Researcher: The target is a carrier domain-containing protein from Erwiniaceae, possibly just one domain of it, and the binder is a 124-residue nanobody.

Target sequence: MIDIINTFVERNTGHQYNNDLLTMNVYDAGLDSLLLVGLIVELEANSGKILPEDKLEKMISEDFTFGEIINAFSE

Starting nanobody: EVQLVESGGGLVQPGGSLRLSCAASGRTDGIKAMGWYRQAPGKGRELVAGILVRRGYAGYADSVKGRFTISRDNAKNTLYLQMNSLRPEDTAVYYCAFIKNVRAWFREEDIDYWGQGTLVTVSS

What is the site like?

Modeller: It is mostly helical, with a nonpolar patch including target Leu34, Val37, Val41, Leu56 and Ile60, and acidic residues including Asp32, Glu44, Glu57 and Asp63. The nanobody starts with CDR3 against the patch, CDR2 beside target Ser33 and Ser61, and CDR1 reaching target Glu57. Numbering is sequential along each chain, without an antibody scheme. Every structure and binding outcome here is a computed prediction, not a measurement.

Researcher: Each candidate alters the incumbent, the best nanobody so far. Is the target predicted to be bound less tightly after Arg55Glu+Tyr57Arg?

Modeller: No, more tightly, so this becomes the incumbent. In CDR2, Glu55 still touches target Ser61 but lacks arginine's hydrogen bond to its backbone. Arg57 keeps tyrosine's contact with target Tyr27 and backbone hydrogen bond to Ser33. Binder Ala58 and Tyr60 gain backbone hydrogen bonds to target Ser33 and Asp32, respectively. The loop may sit better, though neither substitution can be credited alone.

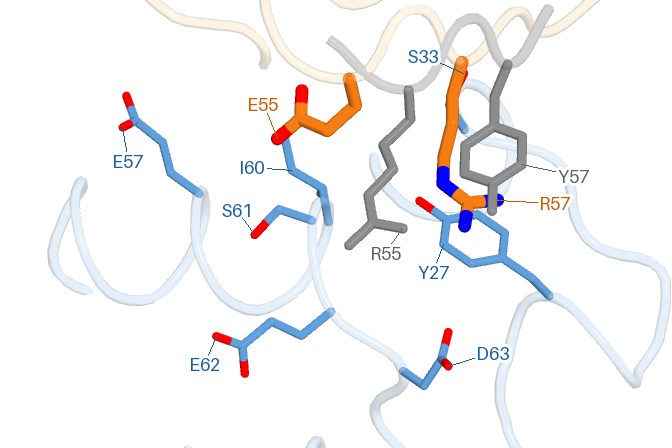
Arg55Glu+Tyr57Arg near target Tyr27, Ser33 and Ser61, with old side chains gray, new ones orange and target residues blue. The close-ups each come from a single predicted structure, whose polar contacts are dashed; the text counts only contacts that most of the models share.

Researcher: Does Val102Ile raise, lower or preserve predicted binding?

Modeller: It lowers it. Val102 in CDR3 nestles against target Val37, Leu56 and Ile60, and isoleucine loses the Leu56 contact. Both are nonpolar and branched, so I infer a snug space where extra bulk shifts the fit.

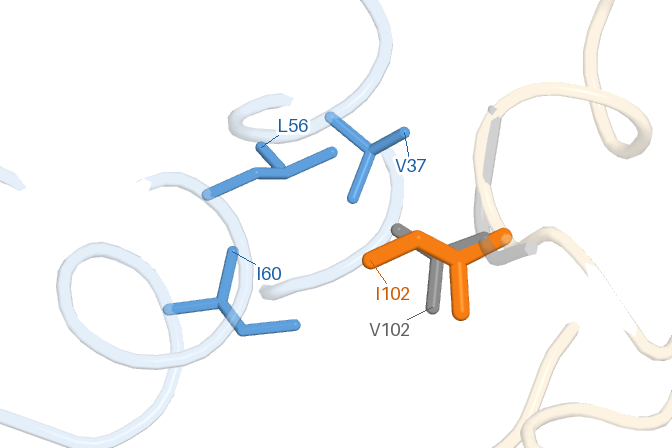
Val102Ile with target Val37, Leu56 and Ile60.

Researcher: I need a binder at least as good as the incumbent. Does Phe106Lys clear that bar?

Modeller: No, it is predicted to fall short. The CDR3 ring lies against target Leu34, Val37 and Gly38, which lysine only grazes. Binder Arg57 gains a salt bridge to target Asp63, and binder Asn101 moves against target Glu53, but these apparently cannot make up for the ring's nonpolar cover.

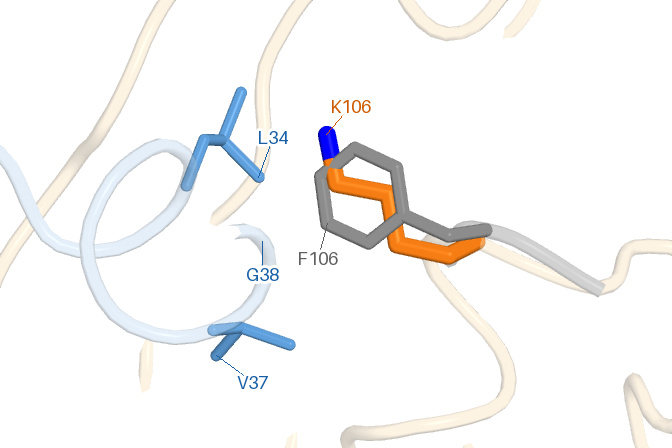
Phe106Lys with target Leu34, Val37 and Gly38.

Researcher: What verdict would you give Ala58Ile+Asn101Glu?

Modeller: Strongly unfavourable; predicted binding drops sharply, and the nanobody cannot be placed reliably. In the incumbent, Ala58 in CDR2 makes a backbone hydrogen bond to target Ser33, and Asn101 in CDR3 brushes target Glu53. Isoleucine might crowd the former, or glutamate repel the latter.

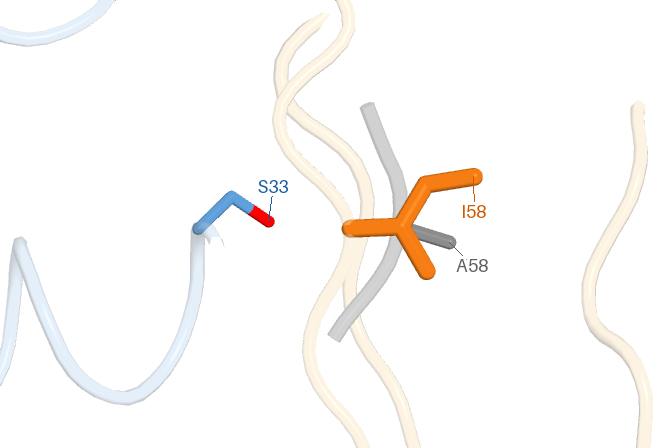
Ala58Ile beside target Ser33, overlaid on the earlier design's pose.

Researcher: Is the target expected to be bound less tightly after Arg103Tyr?

Modeller: Yes, far less tightly, with no dependable placement. Arg103 in CDR3 rests against target Val41 and Leu56, forms a salt bridge with Glu44 and hydrogen-bonds to the Leu51 backbone. Tyrosine lacks the charge, and its rigid ring may not fit where a flexible chain does.

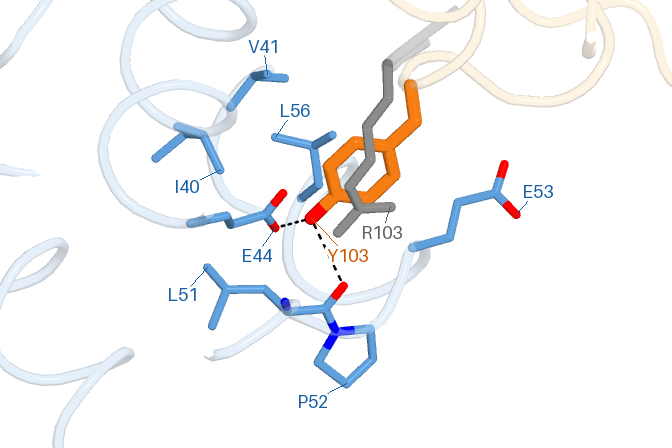
Arg103Tyr with target Val41, Glu44, Leu51 and Leu56.

Researcher: Does Arg103Glu raise, lower or preserve binding?

Modeller: It lowers predicted binding greatly, leaving the pose uncertain. An acid replaces the partner of target Glu44, which plausibly brings repulsion, and it offers less nonpolar surface to target Val41 and Leu56.

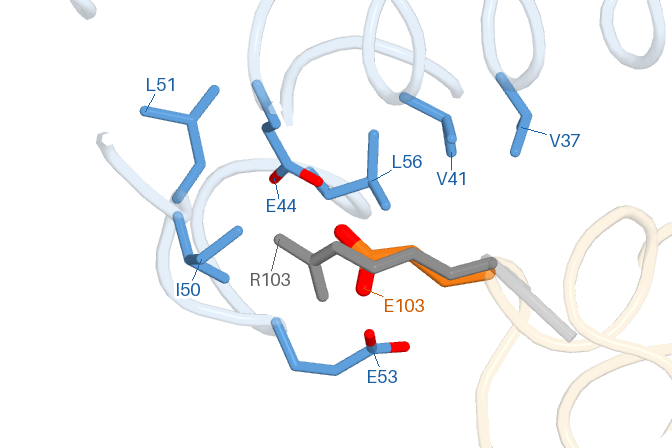
Arg103Glu with target Val41, Glu44 and Leu56.

Researcher: Does Glu55His+Arg57Tyr at least match the incumbent?

Modeller: No, it is predicted to fall far short, without a trustworthy pose. The incumbent's Glu55 touches target Ser61, while its Arg57 meets target Tyr27 and Ser33. Tyrosine makes those contacts in the starting design, so its effect may depend on its neighbours; the contacts do not settle the cause.

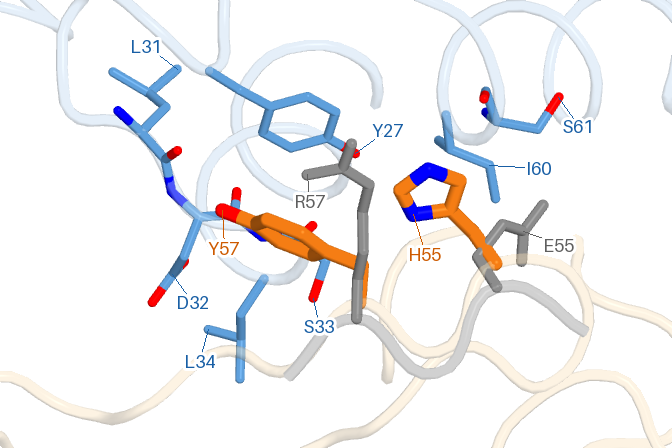
Glu55His+Arg57Tyr near target Tyr27, Ser33 and Ser61, overlaid on the earlier design's pose.

Researcher: What is your verdict on Gly59Ile+Phe106His?

Modeller: Strongly unfavourable in the prediction, and no clear arrangement emerges. Gly59 in CDR2 makes a backbone hydrogen bond to target Ser33, an approach a branched side chain could obstruct. Histidine also puts a smaller, more polar ring where Phe106 covers target Leu34, Val37 and Gly38. Either could be responsible.

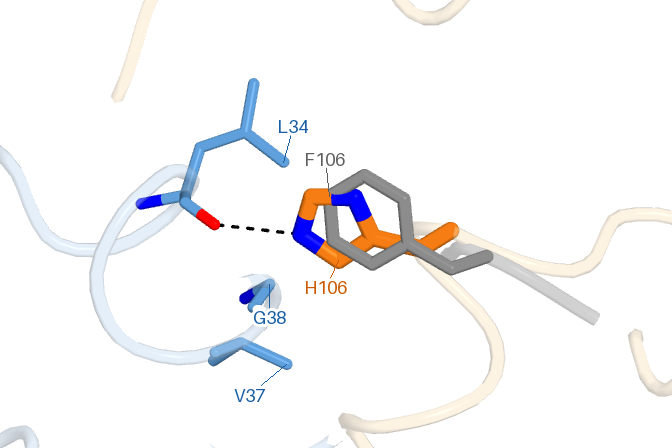
Phe106His with target Leu34, Val37 and Gly38.

Researcher: Does Ala58Leu+Asn101Asp loosen the predicted hold on the target?

Modeller: Yes, greatly, and the placement is unreliable. Again bulk arrives beside the backbone bond to target Ser33, and an acid arrives near target Glu53. This repeats the pattern of Ala58Ile+Asn101Glu without separating the two explanations.

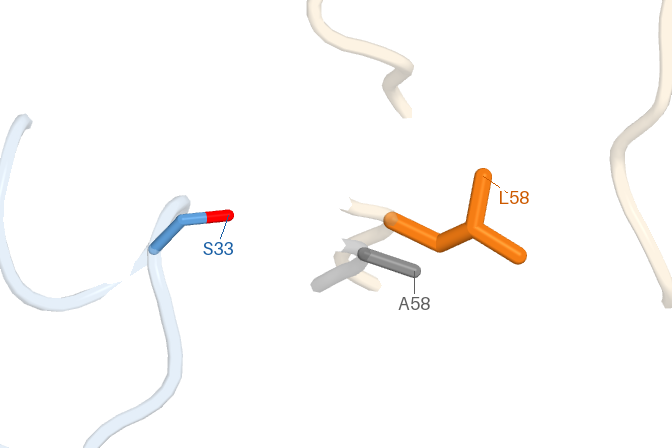
Ala58Leu beside target Ser33.

Researcher: Does Lys32Tyr+Arg103Leu raise, lower or preserve binding?

Modeller: It lowers predicted binding sharply, with no convincing pose. Lys32 in CDR1 pairs with target Glu57, and Arg103 with target Glu44. Neither replacement can form a salt bridge, but this candidate cannot tell us which change matters.

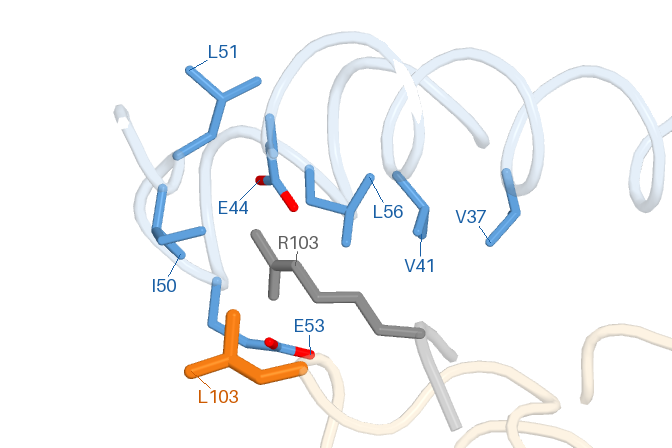
Arg103Leu with target Val41, Glu44 and Leu56, overlaid on the earlier design's pose.

Researcher: Does Arg103Leu+Phe106Tyr meet the incumbent's standard?

Modeller: Yes, it is predicted to surpass it, and becomes the incumbent. Leu103 gives up arginine's links to target Glu44 and Leu51, but keeps Val41 and Leu56 and adds Ile40. Tyr106 still covers target Val37 and Gly38, reaches Val41, and hydrogen-bonds to the Leu34 backbone instead of simply resting on that residue. The credit cannot be divided, but position 103 evidently can do without a charge, with binder Arg107 still pairing with target Glu44.

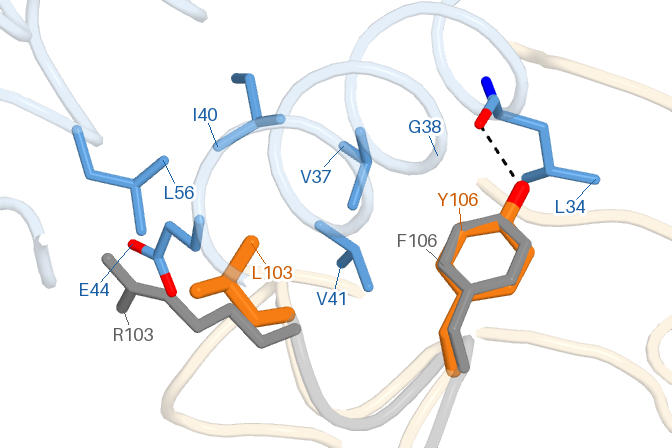
Arg103Leu+Phe106Tyr with target Leu34, Val37, Gly38, Ile40, Val41 and Leu56.

Researcher: How would you judge Val102Asn+Arg107Asn?

Modeller: Strongly unfavourable; predicted binding plunges and the pose is unresolved. A polar amide replaces the valine against target Val37, Leu56 and Ile60, while CDR3 loses its remaining salt bridge to target Glu44. Both are plausible costs.

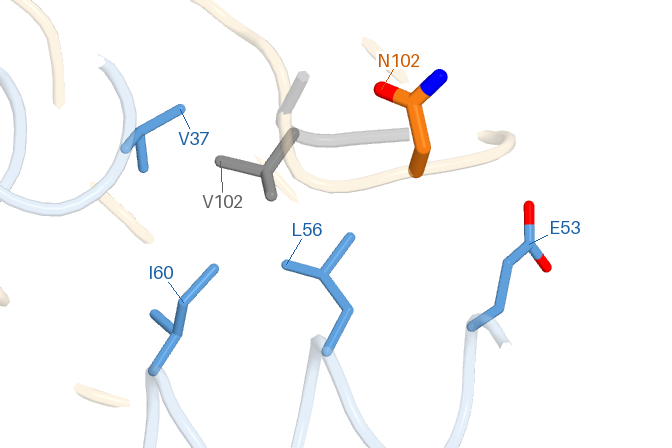
Val102Asn with target Val37, Leu56 and Ile60, overlaid on the earlier design's pose.

Researcher: Is the target predicted to be bound less tightly after Lys32Arg?

Modeller: No, more tightly, and this is the new incumbent. Arginine keeps the salt bridge to target Glu57. Binder Arg54 now pairs with that glutamate too, and binder Arg57 pairs with target Asp63, although binder Glu55 comes close to the like charge of target Glu57. Arginine's longer reach and broader charged tip may settle the nearby loops against this acidic area.

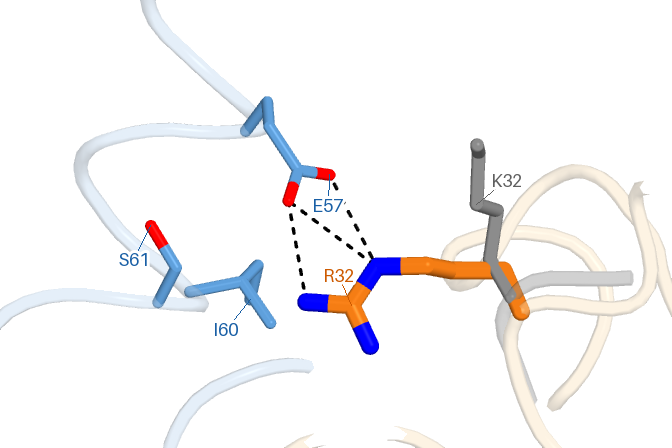
Lys32Arg with target Glu57, Ile60 and Ser61.

Researcher: Does Arg32Lys+Tyr106Arg raise, lower or preserve binding?

Modeller: It lowers predicted binding greatly, leaving no reliable pose. Lysine pairs with target Glu57 in earlier incumbents, so I mainly suspect position 106. Arginine there replaces the ring over target Val37, Gly38 and Val41 with a charged chain, echoing Phe106Lys.

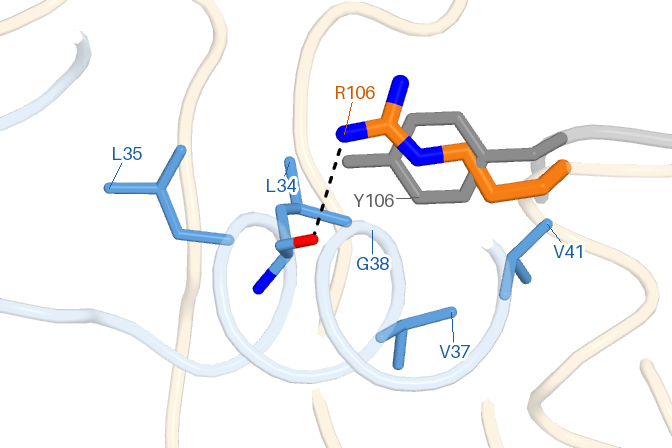
Tyr106Arg with target Leu34, Val37, Gly38 and Val41.

Researcher: Is Arg32Tyr at least as good as the incumbent?

Modeller: No, it is predicted to fall far short, and its placement is doubtful. Tyrosine cannot form the salt bridge to target Glu57, which suggests this position needs a positive charge. That could also explain the Lys32Tyr+Arg103Leu result.

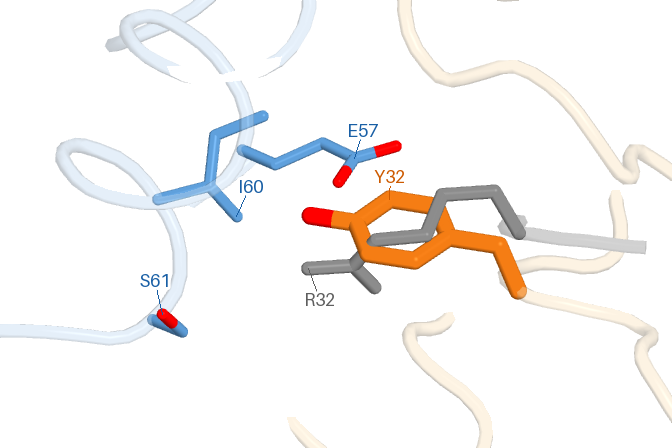
Arg32Tyr with target Glu57, Ile60 and Ser61.

Researcher: What is the verdict on Val102Met+Trp105Ile?

Modeller: Strongly unfavourable; predicted binding falls a long way. Met102 keeps valine's contacts with target Val37, Leu56 and Ile60. Trp105 in CDR3 spans target Ser33, Leu34 and Val37, whereas isoleucine reaches only Leu34. Binder Leu47 also loses target Leu34, binder Leu52 loses target Ile60, and binder Glu55 slides from target Ser61 to Ile60. Removing the broad ring may unseat the interface, though methionine could contribute.

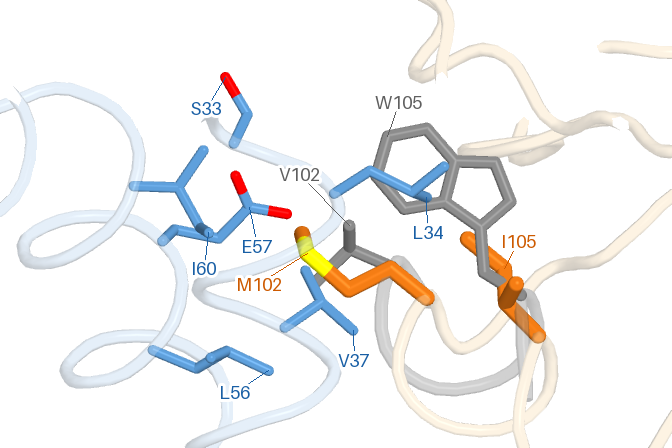
Val102Met+Trp105Ile with target Ser33, Leu34, Val37, Leu56 and Ile60.

Researcher: Is the target expected to be bound less tightly after Arg57Tyr?

Modeller: Yes, far less tightly, with no credible pose. Besides meeting target Tyr27 and Ser33, binder Arg57 now has a salt bridge to target Asp63, which tyrosine cannot make. The starting design accommodates tyrosine beside Arg55, so the positive charge may matter especially once that neighbour is glutamate.

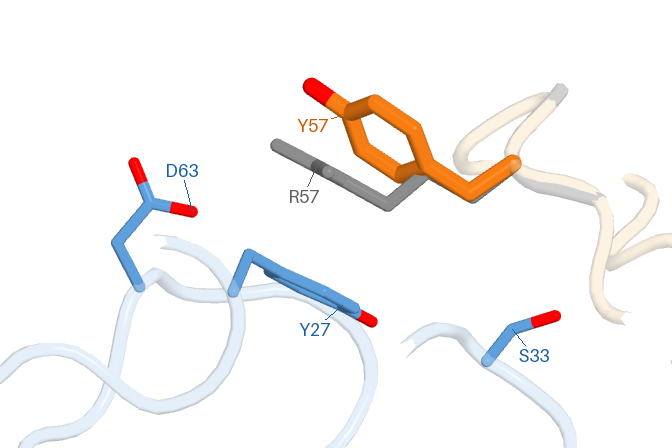
Arg57Tyr with target Tyr27, Ser33 and Asp63.

Researcher: Does Arg32Lys+Glu55Arg raise, lower or preserve binding?

Modeller: It lowers predicted binding, so the incumbent stays. Lys32 touches and pairs with target Glu57. Arg55 drops the Ser61 contact but removes the like-charge encounter and pairs with target Asp63. Binder Arg54 leaves target Glu57 for Glu62 and Ser61, and binder Arg57 hydrogen-bonds to the target's Ser61 backbone. These contacts look attractive and do not explain the decline, though reversing the helpful Lys32Arg may contribute.

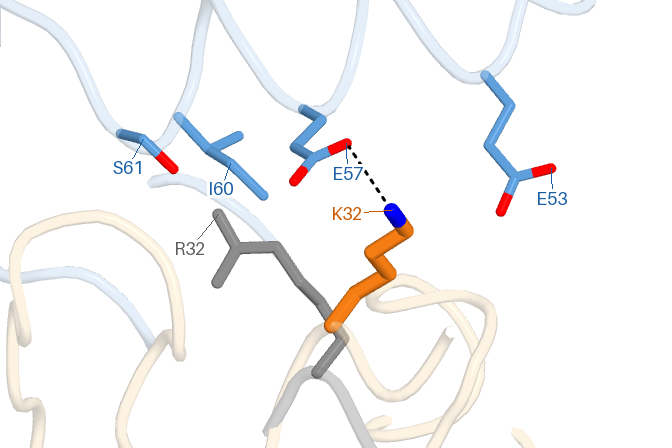
Arg32Lys with target Glu53, Glu57, Ile60 and Ser61.

Researcher: Which design comes out best overall?

Modeller: The one carrying Lys32Arg+Arg55Glu+Tyr57Arg+Arg103Leu+Phe106Tyr. It is predicted to bind far better than the start, and its interface is modelled with confidence.

Its sequence: EVQLVESGGGLVQPGGSLRLSCAASGRTDGIRAMGWYRQAPGKGRELVAGILVREGRAGYADSVKGRFTISRDNAKNTLYLQMNSLRPEDTAVYYCAFIKNVLAWYREEDIDYWGQGTLVTVSS

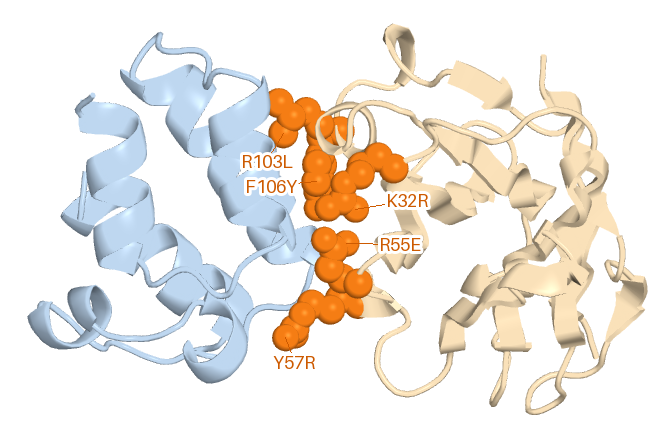
The whole final complex, with the target pale blue, the binder pale orange and side chains that differ from the start as orange spheres.

Researcher: What does this target want from a binder?

Modeller: The predictions favour a closely fitted nonpolar centre flanked by positive charges. In CDR3, that means compact Val102 against target Val37, Leu56 and Ile60, and aliphatic Leu103 against target Ile40, Val41 and Leu56. Broad rings at binder 105 and 106 cover the helix around target Val37, with tyrosine at 106 adding a hydrogen bond. Binder Leu47 and Leu52 extend the nonpolar contact.

Around that centre, they favour arginine at binder 32 facing target Glu57, supported by Arg54, at binder 57 facing target Asp63, and at binder 107 facing target Glu44. Binder residues 57 to 60 supply backbone hydrogen bonds to target Asp32 and Ser33.

They disfavour tyrosine at binder 32 or, in the later design, 57, as well as isoleucine at 102, tyrosine or glutamate at 103, and positive chains at 106. Bulk at 58 or 59, acids at 101, asparagine at 102 or 107 and a smaller residue at 105 are suspect too, though each appears only alongside another substitution.